Researcher: The target is a CENP-V/GFA domain-containing protein from Basidiomycota.

Target sequence: MPHTGSCLCGSVQIKIASSHKSQIACHCNDCQITSGSAHSTNILAKQSDVEFKGDSVKNYDSKAASGNTVTRVFCGNCGSALAHKSKAFGDSMAVQTGTLPDFRKIPFEAELFTKDRWTGLQAINDAAQKETM

Starting antibody Fv: VH: QVQLVQSGAEVKKPGSSVKVSCKASGYTFTDFLISWVRQAPGQGLEYLGIINPYFNLTNYNEKFKGRVTITADKSTSTAYMELSSLRSEDTAVYYCARDPAPNQPGYDPYDVWGQGTMVTVSS VL: DVVMTQSPLSLPVTLGQPASISCRSSQSLLFFGVDNDLYWFQQRPGQSPRRLIYKVSNRDSGVPDRFSGSGSGTDFTLKISRVEAEDVGVYYCMQVFNTPDTFGQGTKLEIK

Predicted structure:
Amino acid sequence: MPHTGSCLCGSVQIKIASSHKSQIACHCNDCQITSGSAHSTNILAKQSDVEFKGDSVKNYDSKAASGNTVTRVFCGNCGSALAHKSKAFGDSMAVQTGTLPDFRKIPFEAELFTKDRWTGLQAINDAAQKETM
Amino acid sequence: QVQLVQSGAEVKKPGSSVKVSCKASGYTFTDFLISWVRQAPGQGLEYLGIINPYFNLTNYNEKFKGRVTITADKSTSTAYMELSSLRSEDTAVYYCARDPAPNQPGYDPYDVWGQGTMVTVSS
Amino acid sequence: DVVMTQSPLSLPVTLGQPASISCRSSQSLLFFGVDNDLYWFQQRPGQSPRRLIYKVSNRDSGVPDRFSGSGSGTDFTLKISRVEAEDVGVYYCMQVFNTPDTFGQGTKLEIK
Repeated sequence: MPHTGSCLCGSVQIKIASSHKSQIACHCNDCQITSGSAHSTNILAKQSDVEFKGDSVKNYDSKAASGNTVTRVFCGNCGSALAHKSKAFGDSMAVQTGTLPDFRKIPFEAELFTKDRWTGLQAINDAAQKETM
Repeated sequence: QVQLVQSGAEVKKPGSSVKVSCKASGYTFTDFLISWVRQAPGQGLEYLGIINPYFNLTNYNEKFKGRVTITADKSTSTAYMELSSLRSEDTAVYYCARDPAPNQPGYDPYDVWGQGTMVTVSS
Repeated sequence: DVVMTQSPLSLPVTLGQPASISCRSSQSLLFFGVDNDLYWFQQRPGQSPRRLIYKVSNRDSGVPDRFSGSGSGTDFTLKISRVEAEDVGVYYCMQVFNTPDTFGQGTKLEIK
């Protein structure tokens, strides 16, 4: 079943054609900064299965610690984080599940960069624990 | 100690497929990406694609559209590259090489290479 | 695709003399004015490539200090201050700024 969502202001509408039954947390420093929180929450979807509809979609390119380019997709009107792409995801992208209401009740399959997890947070039960990727 | 060991040389007929293996040791296989590159005799290096072995996510050079498939087996720490519909111009040495994940400090791309696998395509 | 163009393609050098290899990219490799994703590799006869230089100018571990890299944007250079017999081989530049990763054509260094 497809998943739908939007940015905070509604200018970007989001559709995921693929079905996802789990999500992934990433605790790396970049995810903390871009989420404004302790971590990002993501699904990995083929880029061809992801639609962002709206005139306010913006891209921002940055360098990861390894030197690889990471492209962050966000709403230019309200600042909502939508997705990020990198070499590590191949032809897929990480879509931020905070914009997708279906995922409020969906379990986590893995936590990445647990070496950077904030000391006030506990590991998520039944999620795989990866120190880095 | 970090090592990528590839399968042996192959001789193939046009129109067939070849599958080259790349077994990793000395590091945690799922923490790094694996790139594949080839080198035709007397020629330079050409990128084929990359895999994230933890998620089995891939990206391929568009030139090989529909002919290259890269996979990984976490249980054996082995990546595979399969090239189909072989032509004589696919005769080359095929290499795997290790790439860092984004945000993995202290690592840069192509730091460790396999020994190469000669694939000869002839009628 | 980013095209990487090396010059010269053949480089005969007298032992003990300097060597210089040029690499030019078809588009700038500068990221926000600071980083360049340009790498140098050495392939000795009959061997796999070996990374020599990462991020333009940083020598990998075990690479002699007679090797140095420089450049920015679209123009990059690998220098060998004093060529030794073991430096024979083919040298490649590579970019990872944009997919697909692309290599220069190679520069064959030979002792004359």

Modeller: All structures and effects on binding here are computed predictions, presumably reasonable but not measured.

Researcher: Numbering each chain sequentially, VH Phe55 in CDR-H2 rests against target Ile24, Leu44 and Leu112. What happens to affinity with F55M?

Modeller: Predicted affinity falls sharply, and no reliable pose emerges. This hydrophobic patch probably needs a broad, rigid ring that flexible methionine cannot replace. The parent sequence stays.

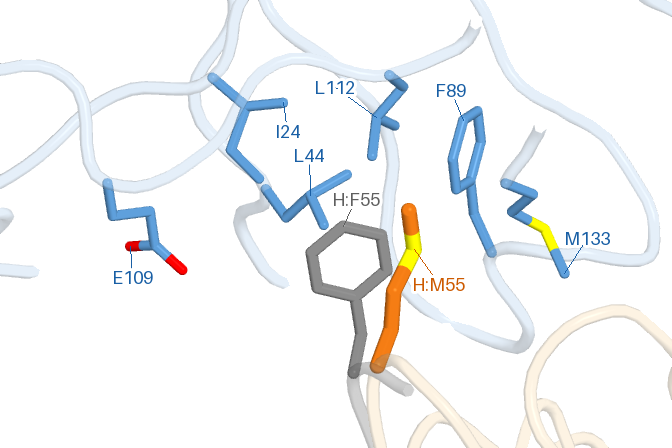
VH F55M, with the old side chain gray, the new one orange and target residues, including Ile24, Leu44 and Leu112, blue. Only one of the repeated predictions is pictured each time, with dashes for its possible hydrogen bonds; a bond that most other predictions lack is treated as absent in the text.

Researcher: VH Asn103 in CDR-H3 touches target Cys28 and Phe113. After N103Y, how well does the design bind?

Modeller: Far less well, by prediction, so the edit is dropped. Tyrosine may be too bulky here, but the pose is too uncertain to tell.

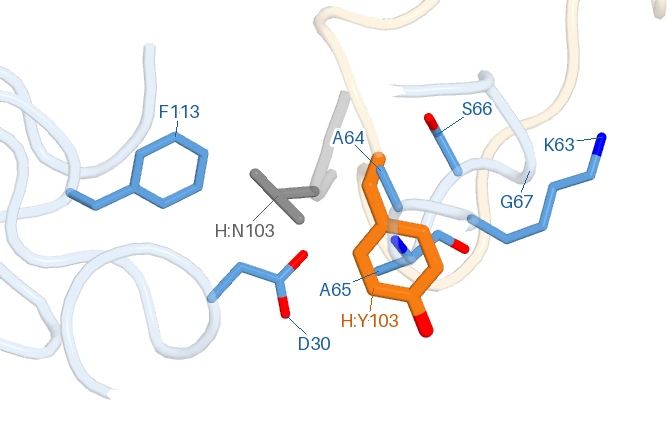
VH N103Y laid onto the earlier pose, near target Asp30, Ala65 and Phe113.

Researcher: VL Phe31 in CDR-L1 lies along target Asp61, Ser62 and Lys63. How does F31H affect the thermodynamic favourability of binding?

Modeller: Computed favourability goes up greatly, and this becomes the parent sequence. Histidine keeps those contacts and hydrogen-bonds to the backbone of target Asp61 and Lys63. A polar ring seems to suit this strand, both covering it and satisfying its backbone groups.

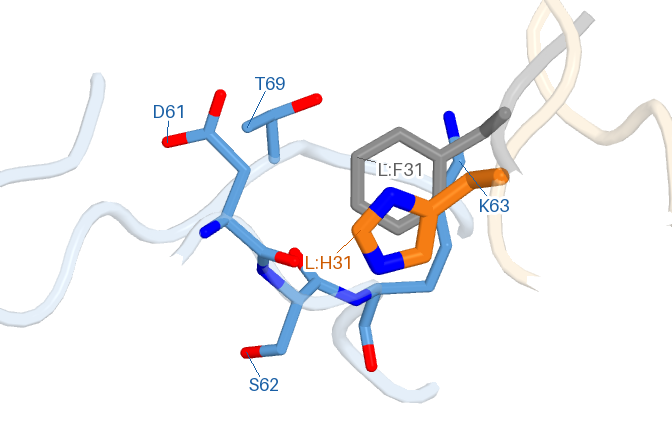
VL F31H beside target Asp61, Ser62 and Lys63.

Researcher: VH Ala101 in CDR-H3 touches target Met133, and its backbone hydrogen-bonds to target Ser66. Would A101P outcompete the parent sequence?

Modeller: Plausibly not; they are modelled as evenly matched, so alanine stays. Proline keeps the Met133 contact and loses the bond, but neighbouring VH Pro102 gains backbone bonds to target Ala65 and Ser66, perhaps compensating.

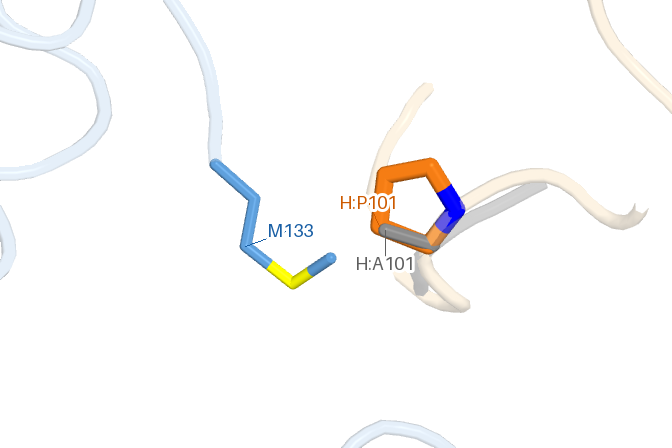
VH A101P beside target Met133.

Researcher: VL Phe32 in CDR-L1 contacts target Tyr60 and Ser62. What does F32E do to affinity?

Modeller: Predicted affinity rises, and the edit joins the parent sequence. Glutamate still leans on Tyr60 and adds a hydrogen bond to it. That bond, impossible for a phenyl ring, may explain the gain, though CDR-H3 contacts also shift.

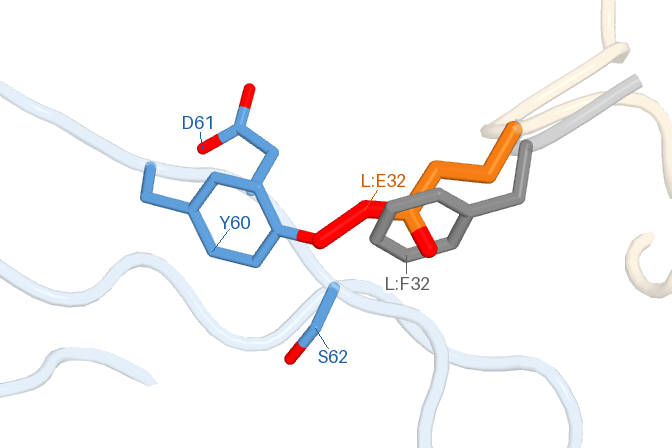
VL F32E near target Tyr60, Asp61 and Ser62.

Researcher: VH Leu33 in CDR-H1 meets target Lys87, Ala88 and Met133. How well does the L33V design bind?

Modeller: Less well is the expectation, so leucine stays. Of those three residues, valine reaches only Ala88, and is probably too short to fill the space.

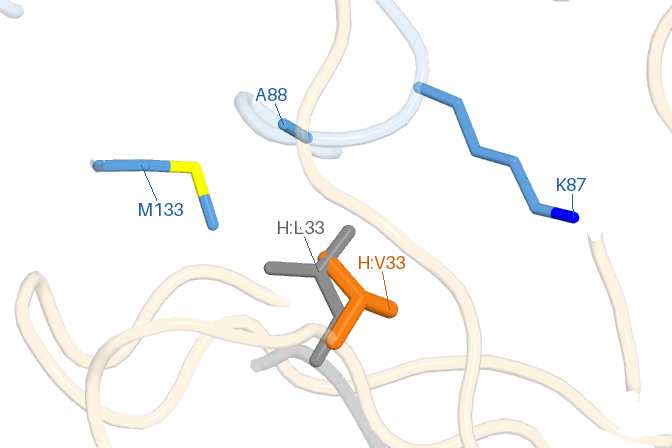
VH L33V with target Lys87, Ala88 and Met133.

Researcher: VL Val96 in CDR-L3 sits against target Asn68. Does V96L change how favourable binding is?

Modeller: Computed favourability is essentially unaffected, and valine remains. Leucine makes the same contact, so its extra carbon apparently adds nothing useful.

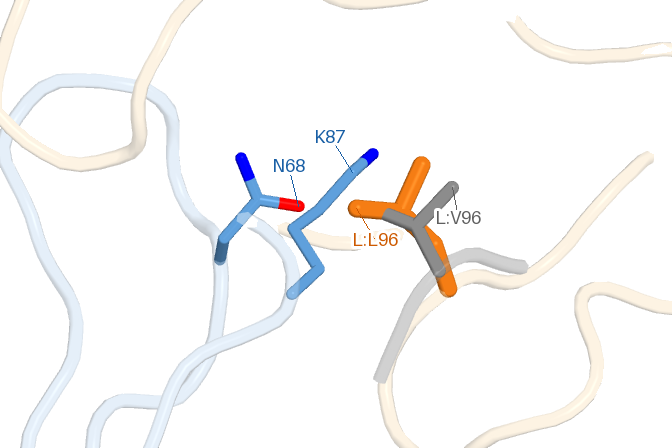
VL V96L near target Asn68 and Lys87.

Researcher: Back at VH Leu33, against target Lys87, Ala88 and Met133, would L33W outcompete the parent sequence?

Modeller: No, it is predicted to lose and is set aside. The binder adopts a different pose, with tryptophan touching only Met133. Taken with valine, this suggests a space sized for leucine.

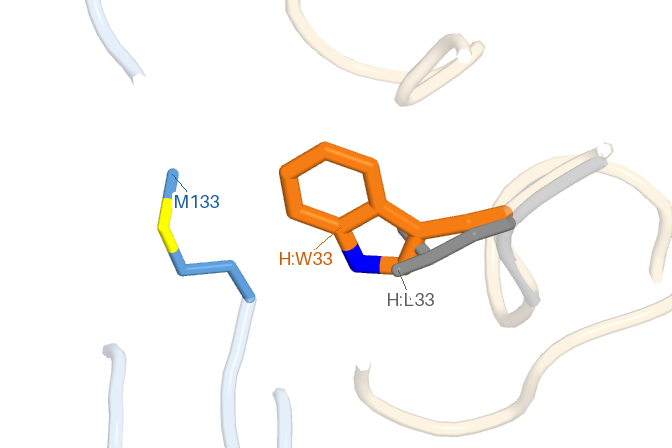
VH L33W near target Met133, with the old binder laid onto the new pose.

Researcher: VH Asn52 in CDR-H2 hydrogen-bonds to the backbone of target Ala88. What happens to affinity with N52V?

Modeller: Modelled affinity falls steeply, so asparagine stays. There is no dependable pose to inspect, but valine's side chain cannot make that bond, which is a likely cause.

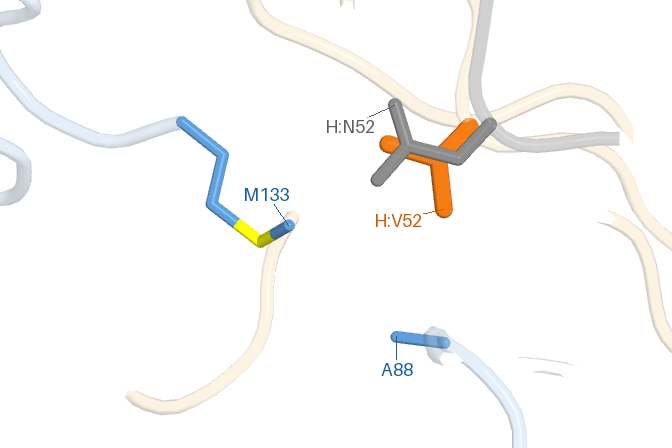
VH N52V near target Ala88 and Met133.

Researcher: VL Asp37 in CDR-L1 touches target Lys63 and forms a salt bridge with it. After D37S, how well does the design bind?

Modeller: It is predicted to bind far better and becomes the parent sequence. Serine hydrogen-bonds to Lys63 and to the backbone of target Gly67, nestling against that glycine. VH Asn103 also gains a hydrogen bond to target Asp30. A small polar group that fits closely seems worth more here than a charge pair.

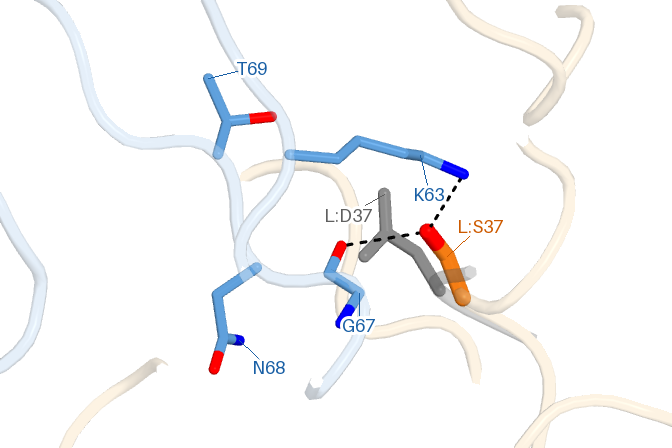
VL D37S beside target Lys63 and Gly67.

Researcher: VH Thr58 in CDR-H2 bonds backbone to backbone with target Asp91. How does T58K affect the favourability of binding?

Modeller: It is about unchanged in the prediction, and threonine is retained. Lysine keeps the same bond, presumably because that bond involves neither side chain.

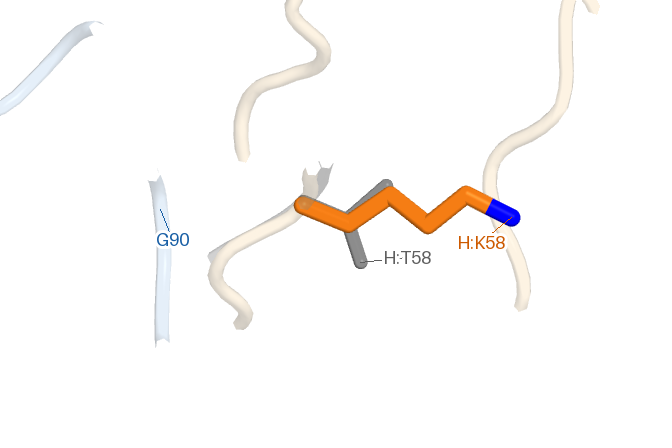
VH T58K near target Gly90.

Researcher: Returning to VH Asn52 and its bond to the target Ala88 backbone, would N52I outcompete the parent sequence?

Modeller: No, it is expected to lose by a wide margin and is dropped. Isoleucine touches target Ala88, Phe89 and Met133, but the hydrogen bond disappears, as do those from VH Thr58 and Asn59 to target Asp91. Both hydrophobic replacements point to a need for asparagine's polar amide.

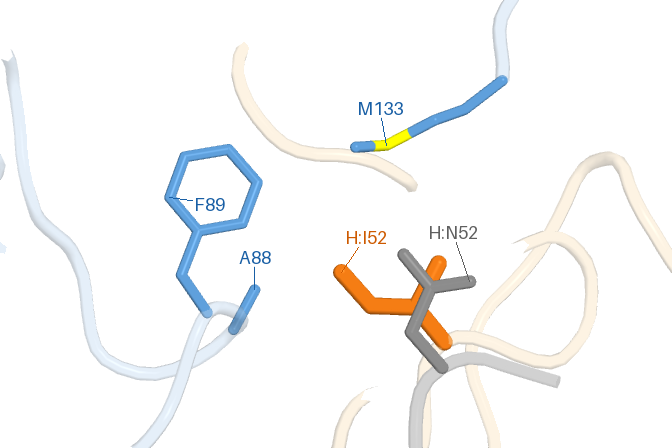
VH N52I with target Ala88, Phe89 and Met133.

Researcher: VH Pro105 in CDR-H3 rests on target Lys115 and Thr132. What does P105F do to affinity?

Modeller: Predicted affinity holds steady, so proline stays. Phenylalanine contacts target Ala65 instead, apparently an even trade.

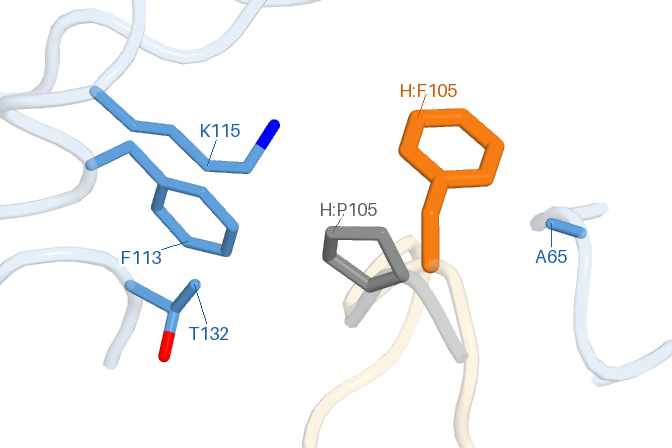
VH P105F near target Ala65, Lys115 and Thr132.

Researcher: And with P105L replacing that same VH proline beside target Lys115 and Thr132, how well does the design bind?

Modeller: About as well as before, by prediction, and the parent sequence stands. Leucine only grazes target Ala65, suggesting that this position's contacts contribute little.

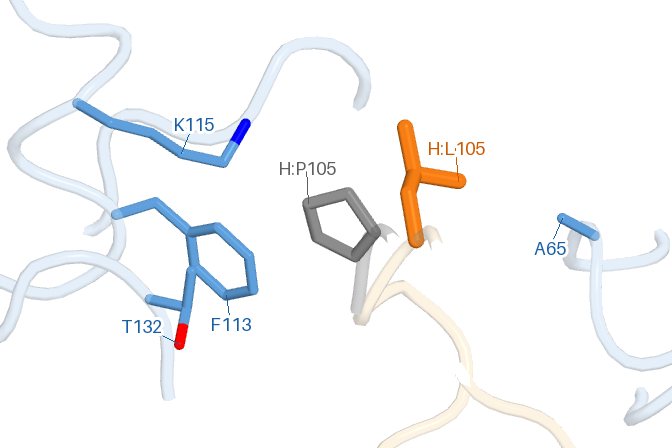
VH P105L near target Ala65, Lys115 and Thr132.

Researcher: VH Ile50 in CDR-H2 just brushes target Lys87. How is the favourability of binding affected by I50Y?

Modeller: Computed favourability goes down, so isoleucine remains. Tyrosine contacts target Lys87 and Gly90 and hydrogen-bonds to the Lys87 backbone. However, VH Leu33 loses target Ala88, VH Asn103 its bond to target Asp30, and VH Pro105 target Lys115. Accommodating the ring may cost more elsewhere than it earns locally.

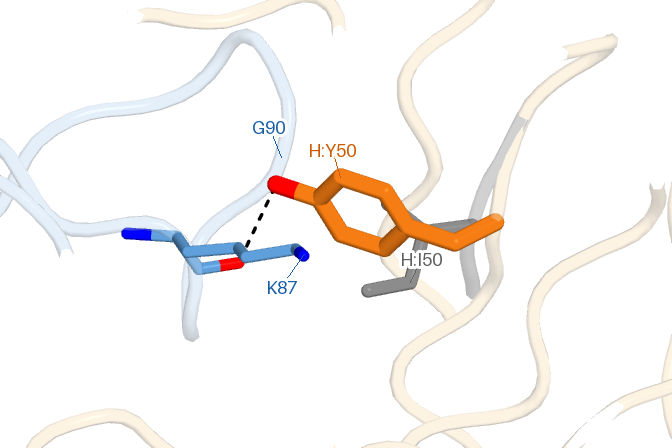
VH I50Y beside target Lys87 and Gly90.

Researcher: VL Ser37 hydrogen-bonds to target Lys63 and the Gly67 backbone. Would S37W outcompete the parent sequence?

Modeller: No, it is predicted to lose heavily, and serine stays. Tryptophan lies against target Lys63, Ser66 and Gly67 but makes neither bond. As with aspartate, the comparison suggests that this spot prefers a compact hydroxyl side chain.

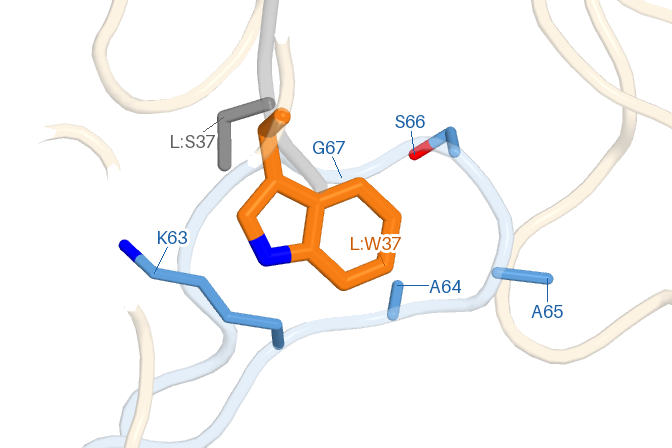
VL S37W with target Lys63, Ser66 and Gly67.

Researcher: VL Tyr39 in CDR-L1 hydrogen-bonds to the backbone of target Ser66. What happens to affinity with Y39N?

Modeller: Modelled affinity holds steady, and the edit is not carried forward. Asparagine makes no lasting target contact, but VH Pro102 picks up bonds to Ser66, which may offset the loss.

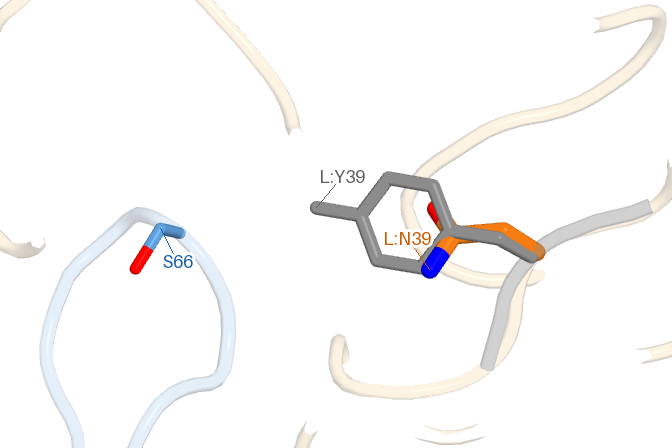
VL Y39N near target Ser66.

Researcher: Which design is best overall?

Modeller: The one carrying VL F31H, F32E and D37S, which is predicted to bind far better than the start and has a confidently modelled interface.

Final sequence: VH: QVQLVQSGAEVKKPGSSVKVSCKASGYTFTDFLISWVRQAPGQGLEYLGIINPYFNLTNYNEKFKGRVTITADKSTSTAYMELSSLRSEDTAVYYCARDPAPNQPGYDPYDVWGQGTMVTVSS VL: DVVMTQSPLSLPVTLGQPASISCRSSQSLLHEGVDNSLYWFQQRPGQSPRRLIYKVSNRDSGVPDRFSGSGSGTDFTLKISRVEAEDVGVYYCMQVFNTPDTFGQGTKLEIK

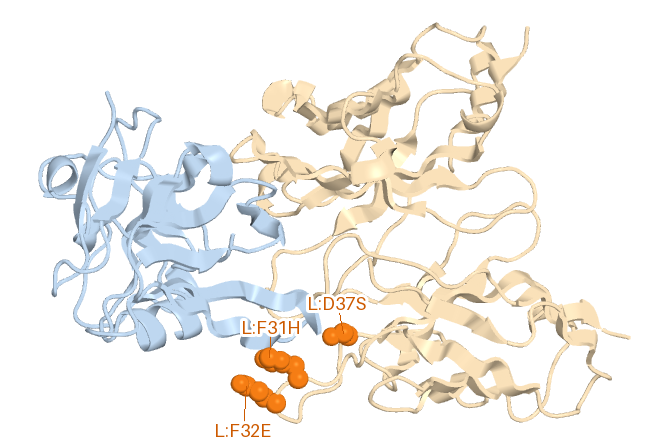
The whole final complex, with the target pale blue, the binder pale orange and the side chains of VL His31, Glu32 and Ser37 as orange spheres.

Researcher: What does this target want from a binder?

Modeller: Along target Tyr60 to Gly67, the predictions favour hydrogen-bonding side chains in CDR-L1: a polar ring at VL 31, glutamate at VL 32 and a small hydroxyl at VL 37. In VH, they favour aromatic Phe55 on the target's Ile24, Leu44 and Leu112 patch, Asn52 bonded to the target Ala88 backbone, medium-sized Leu33 and compact, polar Asn103. The modelled interface also has salt bridges from VH Asp31 to target Lys130 and from VH Asp99 to target Lys87, though no edit tests them.

VH 58, 101 and 105 and VL 39 and 96 tolerate the replacements tried without benefit. The predictions argue against hydrophobic residues at VH 52, losing the ring at VH 55, shrinking or enlarging VH 33, and placing large aromatics at VH 50, VH 103 or VL 37.